The starting design was a 66-residue minibinder modelled against a dihydrodipicolinate synthase family protein from Mycoplasmopsis synoviae. All structures and binding effects described here, however plausible, are predictions and were not measured.

Target sequence: MSAITPYYYNYSFEELYNYYQEITNAAQIPMLIYYLPQLAGKKVSVEEFQKLLEIPNVIGSKYGSTDLFTFERLMAKFPDKVFMFAHDEALAPGLTFGAKGFIGSAYNVNAKATREIITADKEKVAKLTHQYNDYIQALISKGLMQSLKAIIRLKNVNAGYTRKPFLHYEDSVIEKHAQEVIKKYIK

Starting binder sequence: RRLVPPDLSGFDHLEAVVLVDPADPDDPATFATIATAYDDDGRPVGARVFPIDIDTGVAVTLADDS

The binder's second strand lay along the target, with A16, V18 and V20 hydrogen-bonded backbone to backbone with the target's G104, F102 and K100. Its N-terminal loop followed the target's V157 and N158. Salt bridges joined binder E15 to target K62, and binder D12 and D40 to target R163. This design was the current lead at the outset.

The binder was changed by P5→V, A16→S and I54→E, and a large impairment of binding was predicted. In the binder's loops, V5 settled against the target's V157 and E54 formed a salt bridge with its R115. On the second strand, S16 kept the backbone pairing and added hydrogen bonds to the target's N108, while binder L19 lost its backbone bond to target R115. A hydroxyl in so close a fit may cost more to strip of water than its bonds repay, but no replacement could be blamed individually.

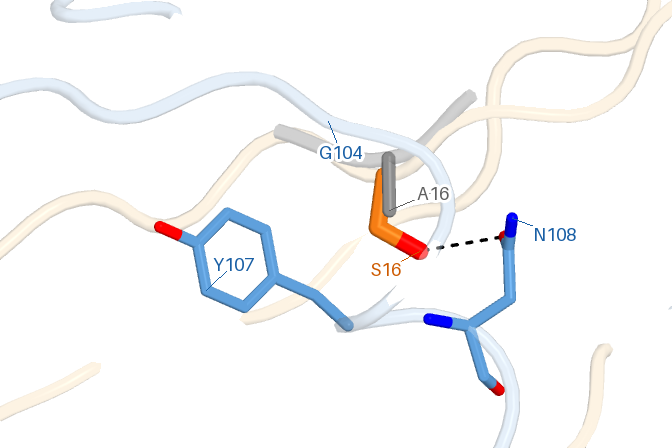
A16→S beside the target's G104, Y107 and N108, with the old side chain gray, the new one orange and target residues blue. Here and below, any dashes link polar atoms that lie close in one sampled model; a bond that most other predictions lack is treated as absent in the text.

A variant carrying P6→A, E15→I and A16→Y was predicted to underperform the current lead by a wide margin. A6 only grazed the target's V157, where proline had rested. I15 still touched the target's I103 but could not form a salt bridge with its K62. Y16 kept the backbone bond to target G104 and lost contact with target Y107. Losing a polar partner for the lysine and forcing a ring into an alanine's space were both plausible costs.

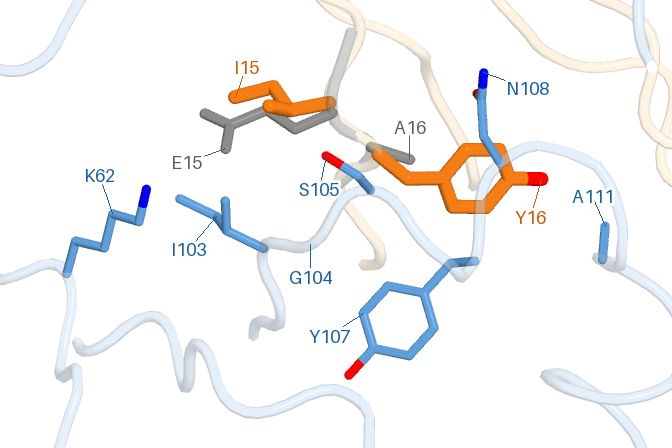
A16→Y and E15→I with the target's K62, I103, G104, Y107 and N108.

For predicted binding, L8→A, F11→L and D12→E together were very harmful. The backbone bonds of binder positions 8 and 11 survived, but A8 no longer covered the target's V157. E12 kept the salt bridge to target R163, while binder Y38 lost its contacts with target R163 and F166. The longer acid may have disturbed this corner; preserving the charge was not enough to protect the variant.

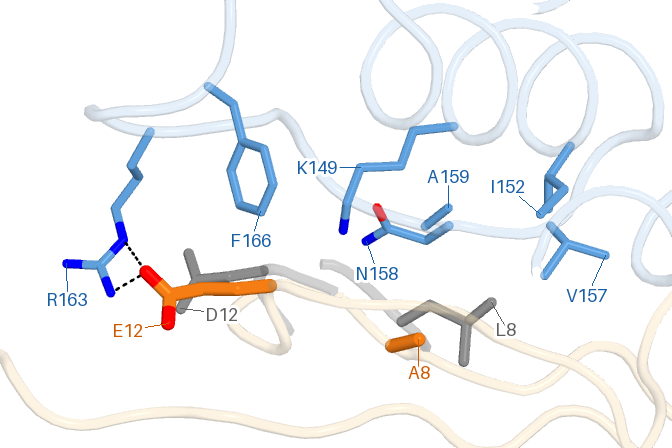
L8→A and D12→E with the target's V157, N158, R163 and F166.

Upon D40→T, the complex was predicted to form about as readily, and the current lead was kept. Threonine gave up this binder loop's salt bridge to the target's R163 and found no lasting partner. The bridge appeared dispensable, perhaps because binder D12 still paired with the same arginine.

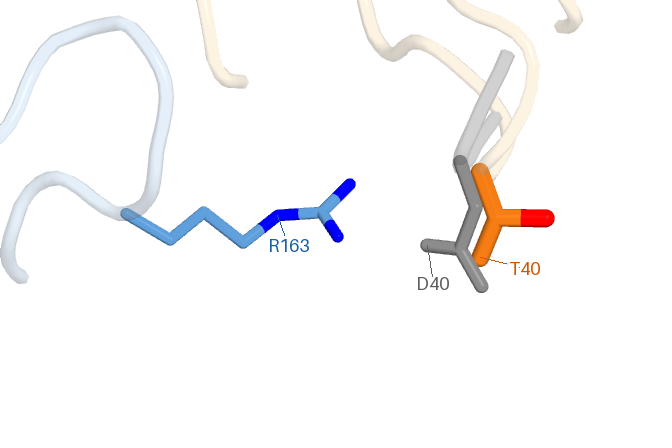
D40→T near the target's R163.

The binder was next changed by I54→F, with no net effect on computed binding, so I54 stayed. Isoleucine had only brushed the target's A111 and K112, whereas the ring lay against both and reached R115. Meanwhile binder L19 lost its bond to target R115, and binder F31 left target Y107. The gains and losses may have cancelled.

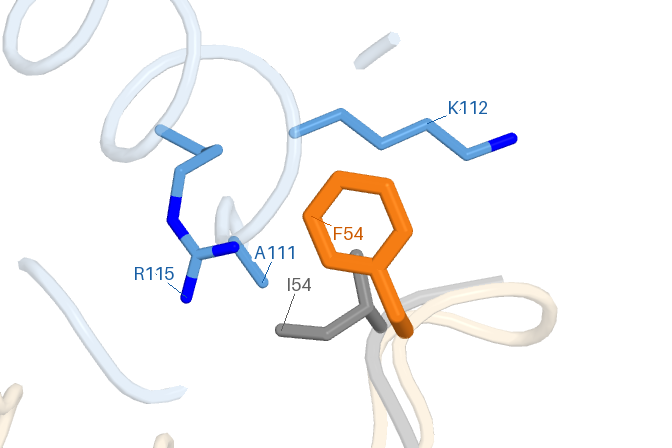
I54→F with the target's A111, K112 and R115.

A variant carrying D7→S, A16→W and F31→Y fell far short of the current lead in predicted binding. It could not be placed reliably on the target, so its contacts were unknown. In the current lead, D7 hydrogen-bonded to the target's N108-distant loop residue N158, F31 lay against its Y107, A111 and T114, and A16 sat tight against its backbone. Tryptophan in that narrow space was a likely obstacle, though it was not tested alone.

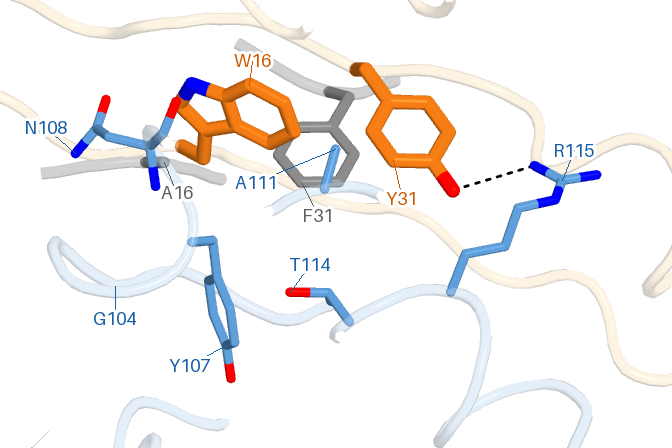
A16→W and F31→Y with the target's G104, Y107, N108, A111 and T114.

The combination D12→P, A29→G and A59→G was harmful to predicted binding. P12 exchanged the salt bridge for packing against the target's T162 and R163. G29, on the binder's third strand, gained a backbone bond to target R115, while G59, on the fifth, lost a faint contact with target V157. Binder P6 and L8 also came away from that valine. The missing bridge could have contributed, as could glycines loosening the strands.

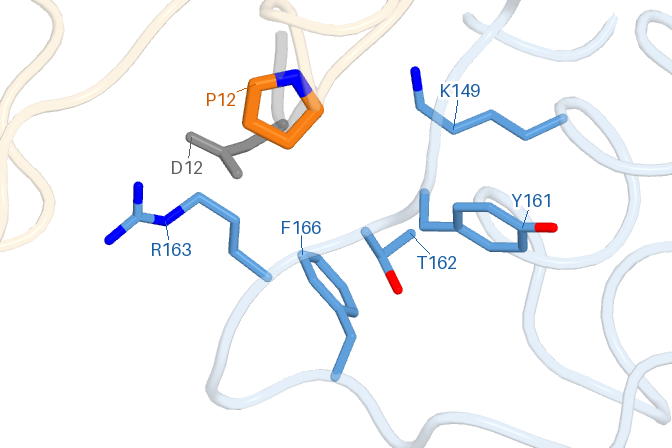
D12→P with the target's T162, R163 and F166.

Upon D12→W, A16→L and T33→Y, the complex was predicted to form much less readily. No dependable bound arrangement emerged to show why. The replacements removed the acid facing the target's R163 and put larger side chains at binder positions 16 and 33, both of which had touched the target's N108. Crowding there was a reasonable but unconfirmed explanation.

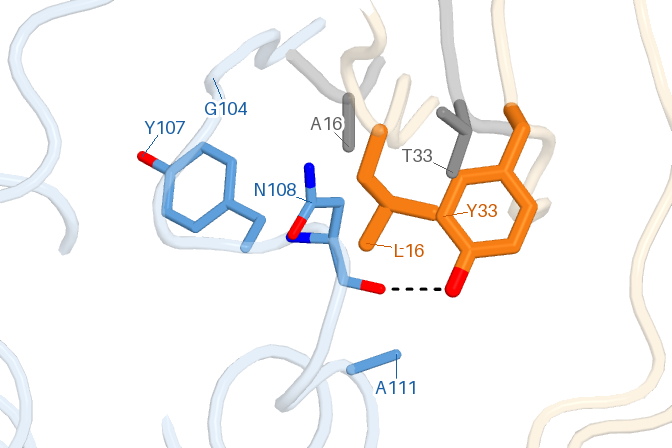
A16→L and T33→Y with the target's G104, Y107 and N108.

The binder was changed by E15→Q, and an enhancement of binding was predicted, making this variant the current lead. Glutamine turned the salt bridge to the target's K62 into a hydrogen bond and stayed against its I103. A neutral amide may suit a partly enclosed site, since it can serve the lysine without the cost of burying an acid. Further along the strand, binder V18, L19 and V20 gained contact with target F102, M84 and I118, respectively, while contacts with target Y107, T114 and R115 were reduced. Similar shifts had appeared in much poorer variants, so they did not explain the gain by themselves.

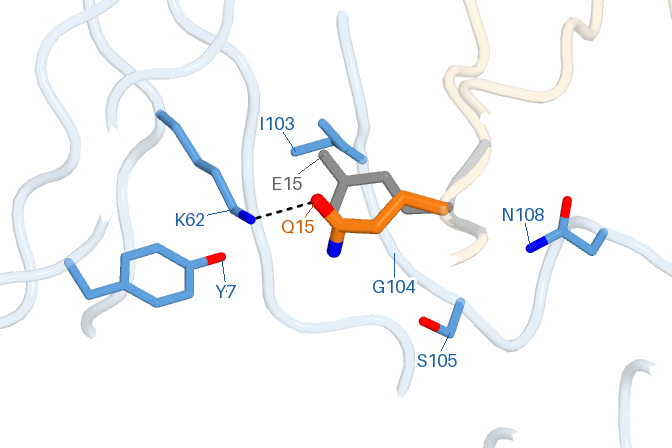
E15→Q with the target's K62, I103 and G104.

A variant carrying D12→A on this background greatly underperformed the current lead in predicted binding. Alanine touched the target's F166 but lost the salt bridge to its R163, and the contacts of binder residues 18 to 20 reverted to their starting pattern. This single replacement showed that D12 mattered far more than D40 had, although both met the same arginine. Its short acid probably helped fix the start of the pairing strand.

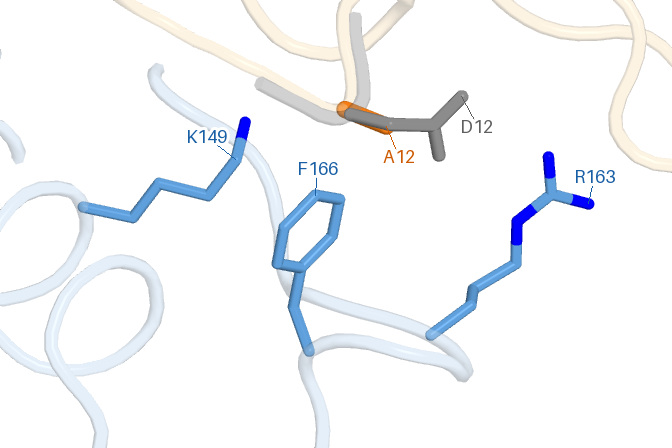
D12→A with the target's K149, R163 and F166.

For predicted binding, Q15→D, V18→I and F31→W were harmful as a group. D15 restored a salt bridge to the target's K62 and added hydrogen bonds to its S105. I18 kept its backbone pairing but shifted its packing from target F102 to T114. W31 bonded to the backbone of target Y107 while losing T114 and R115. The result fitted a preference for a neutral amide at binder position 15, although the bulkier hydrophobic residues could equally have been responsible.

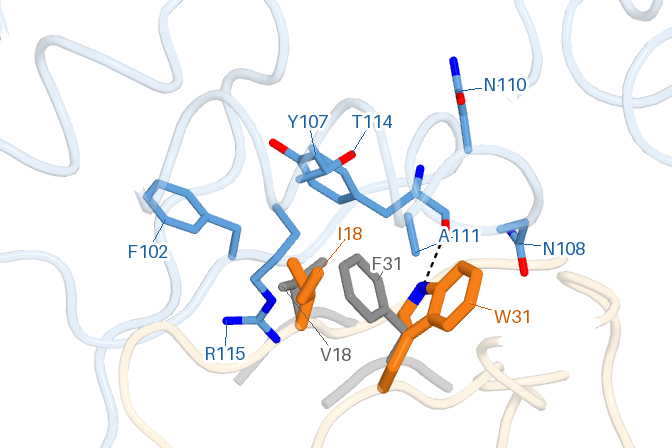
V18→I and F31→W with the target's F102, Y107, A111, T114 and R115.

Upon H13→G, L14→V and D26→N, the modelled complex formed far less readily. H13 had rested against the target's M145 and F166, and glycine left only a trace of contact with the methionine. V14 kept its backbone bonds but moved from target M145 to N108 and L148. N26, in a binder loop, lost a marginal contact with target R115. Uncovering the methionine while making the strand more flexible seemed the likeliest cost.

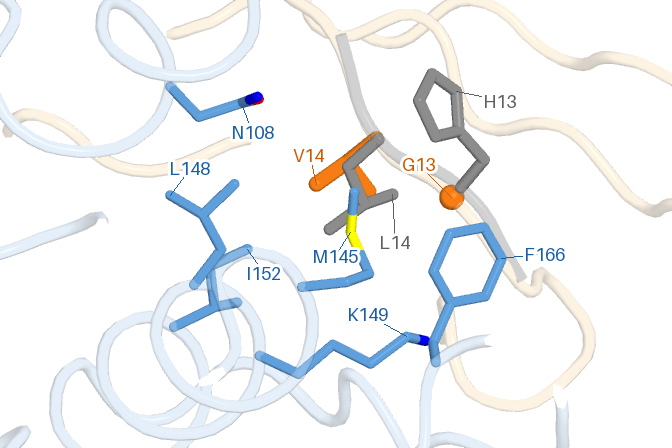
L14→V and H13→G with the target's N108, M145, L148 and F166.

The binder was changed by A59→Y, and a large impairment of binding was predicted. Alanine had scarcely reached the target's V157, whereas tyrosine hydrogen-bonded to its N108 and lay against its I152. Elsewhere, binder P5, V18 and F31 lost contact with target V157, F102 and R115, respectively. The ring may have acted as a wedge, making local contacts at the expense of the wider fit.

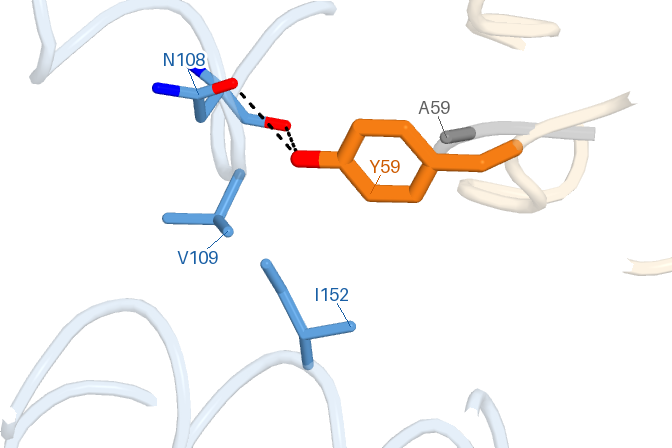
A59→Y with the target's N108, V109 and I152.

A variant carrying V17→L roughly matched the current lead in predicted binding and was not carried forward. Leucine stayed against the target's M84 but left its I103, which binder I34 now touched. This hydrophobic patch apparently accepted either side chain.

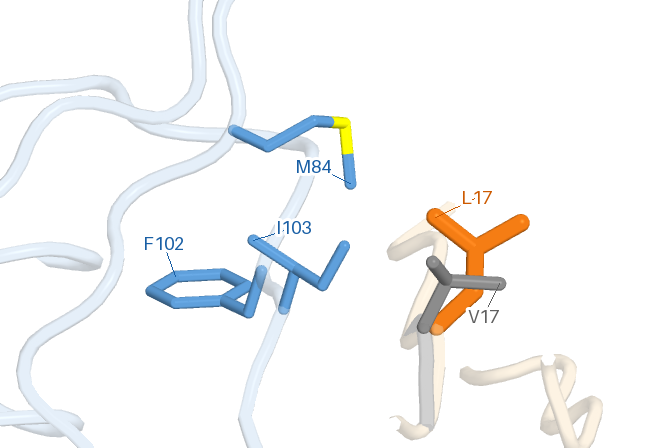
V17→L with the target's M84, F102 and I103.

For predicted binding, Y38→L, D55→E and G57→N together were beneficial, and this variant became the current lead. L38, on the third strand, kept the backbone bond to the target's R163 and regained the contact with its F166 seen in the starting design. In a binder loop, E55 formed a salt bridge with target K112, which the shorter aspartate had only approached. N57, on the fifth strand, lay against target V109 and N110 and hydrogen-bonded to the backbone of A111 and K112, as an amide can at the start of a helix. Binder L8 also gained target I152, while binder L14 lost its bond to target N108. Each replacement offered a plausible benefit, but their shares were not separated.

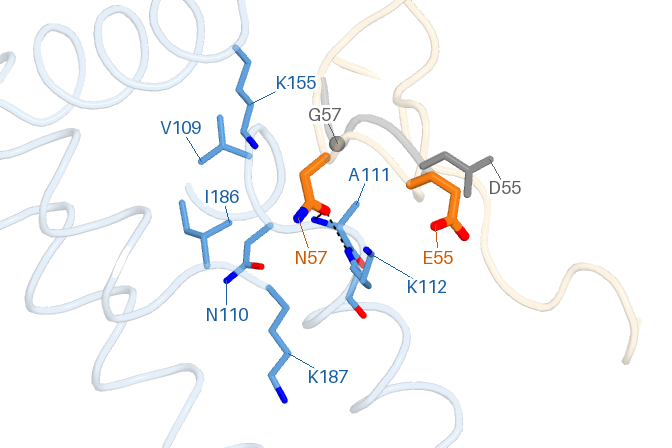
G57→N and D55→E with the target's V109, N110, A111 and K112.

That variant was the best design overall, carrying E15→Q, Y38→L, D55→E and G57→N. It was predicted to bind better than the starting design, and its interface was modelled with confidence.

Final binder sequence: RRLVPPDLSGFDHLQAVVLVDPADPDDPATFATIATALDDDGRPVGARVFPIDIETNVAVTLADDS

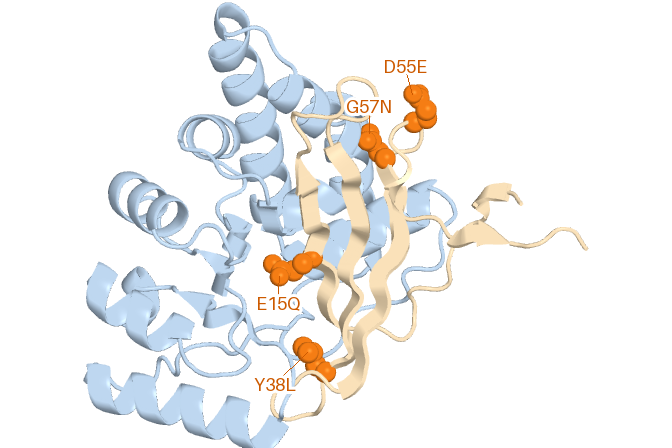
The whole final complex, with the target pale blue, the binder pale orange and the side chains that differ from the start as orange spheres.

For this target, the predictions favored a binder strand paired with the target's K100 to G104, carrying hydrophobic side chains at positions 17 to 20. The clearest single-residue preferences were aspartate at binder position 12, facing target R163, and glutamine at 15, facing target K62. Every variant that enlarged binder A16 fared much worse, though always with other replacements present. Grouped changes also supported keeping binder H13 and L14 near target M145, and P6 and L8 over target V157. Binder L38, E55 and N57 were favored as a set, supplying a hydrophobic contact, a long acid and an amide for the target's exposed backbone. Binder positions 17, 40 and 54 tolerated the single replacements tried. The predictions argued against removing the acid at binder position 12, putting a large ring at 59, or adding local contacts at the expense of the overall fit.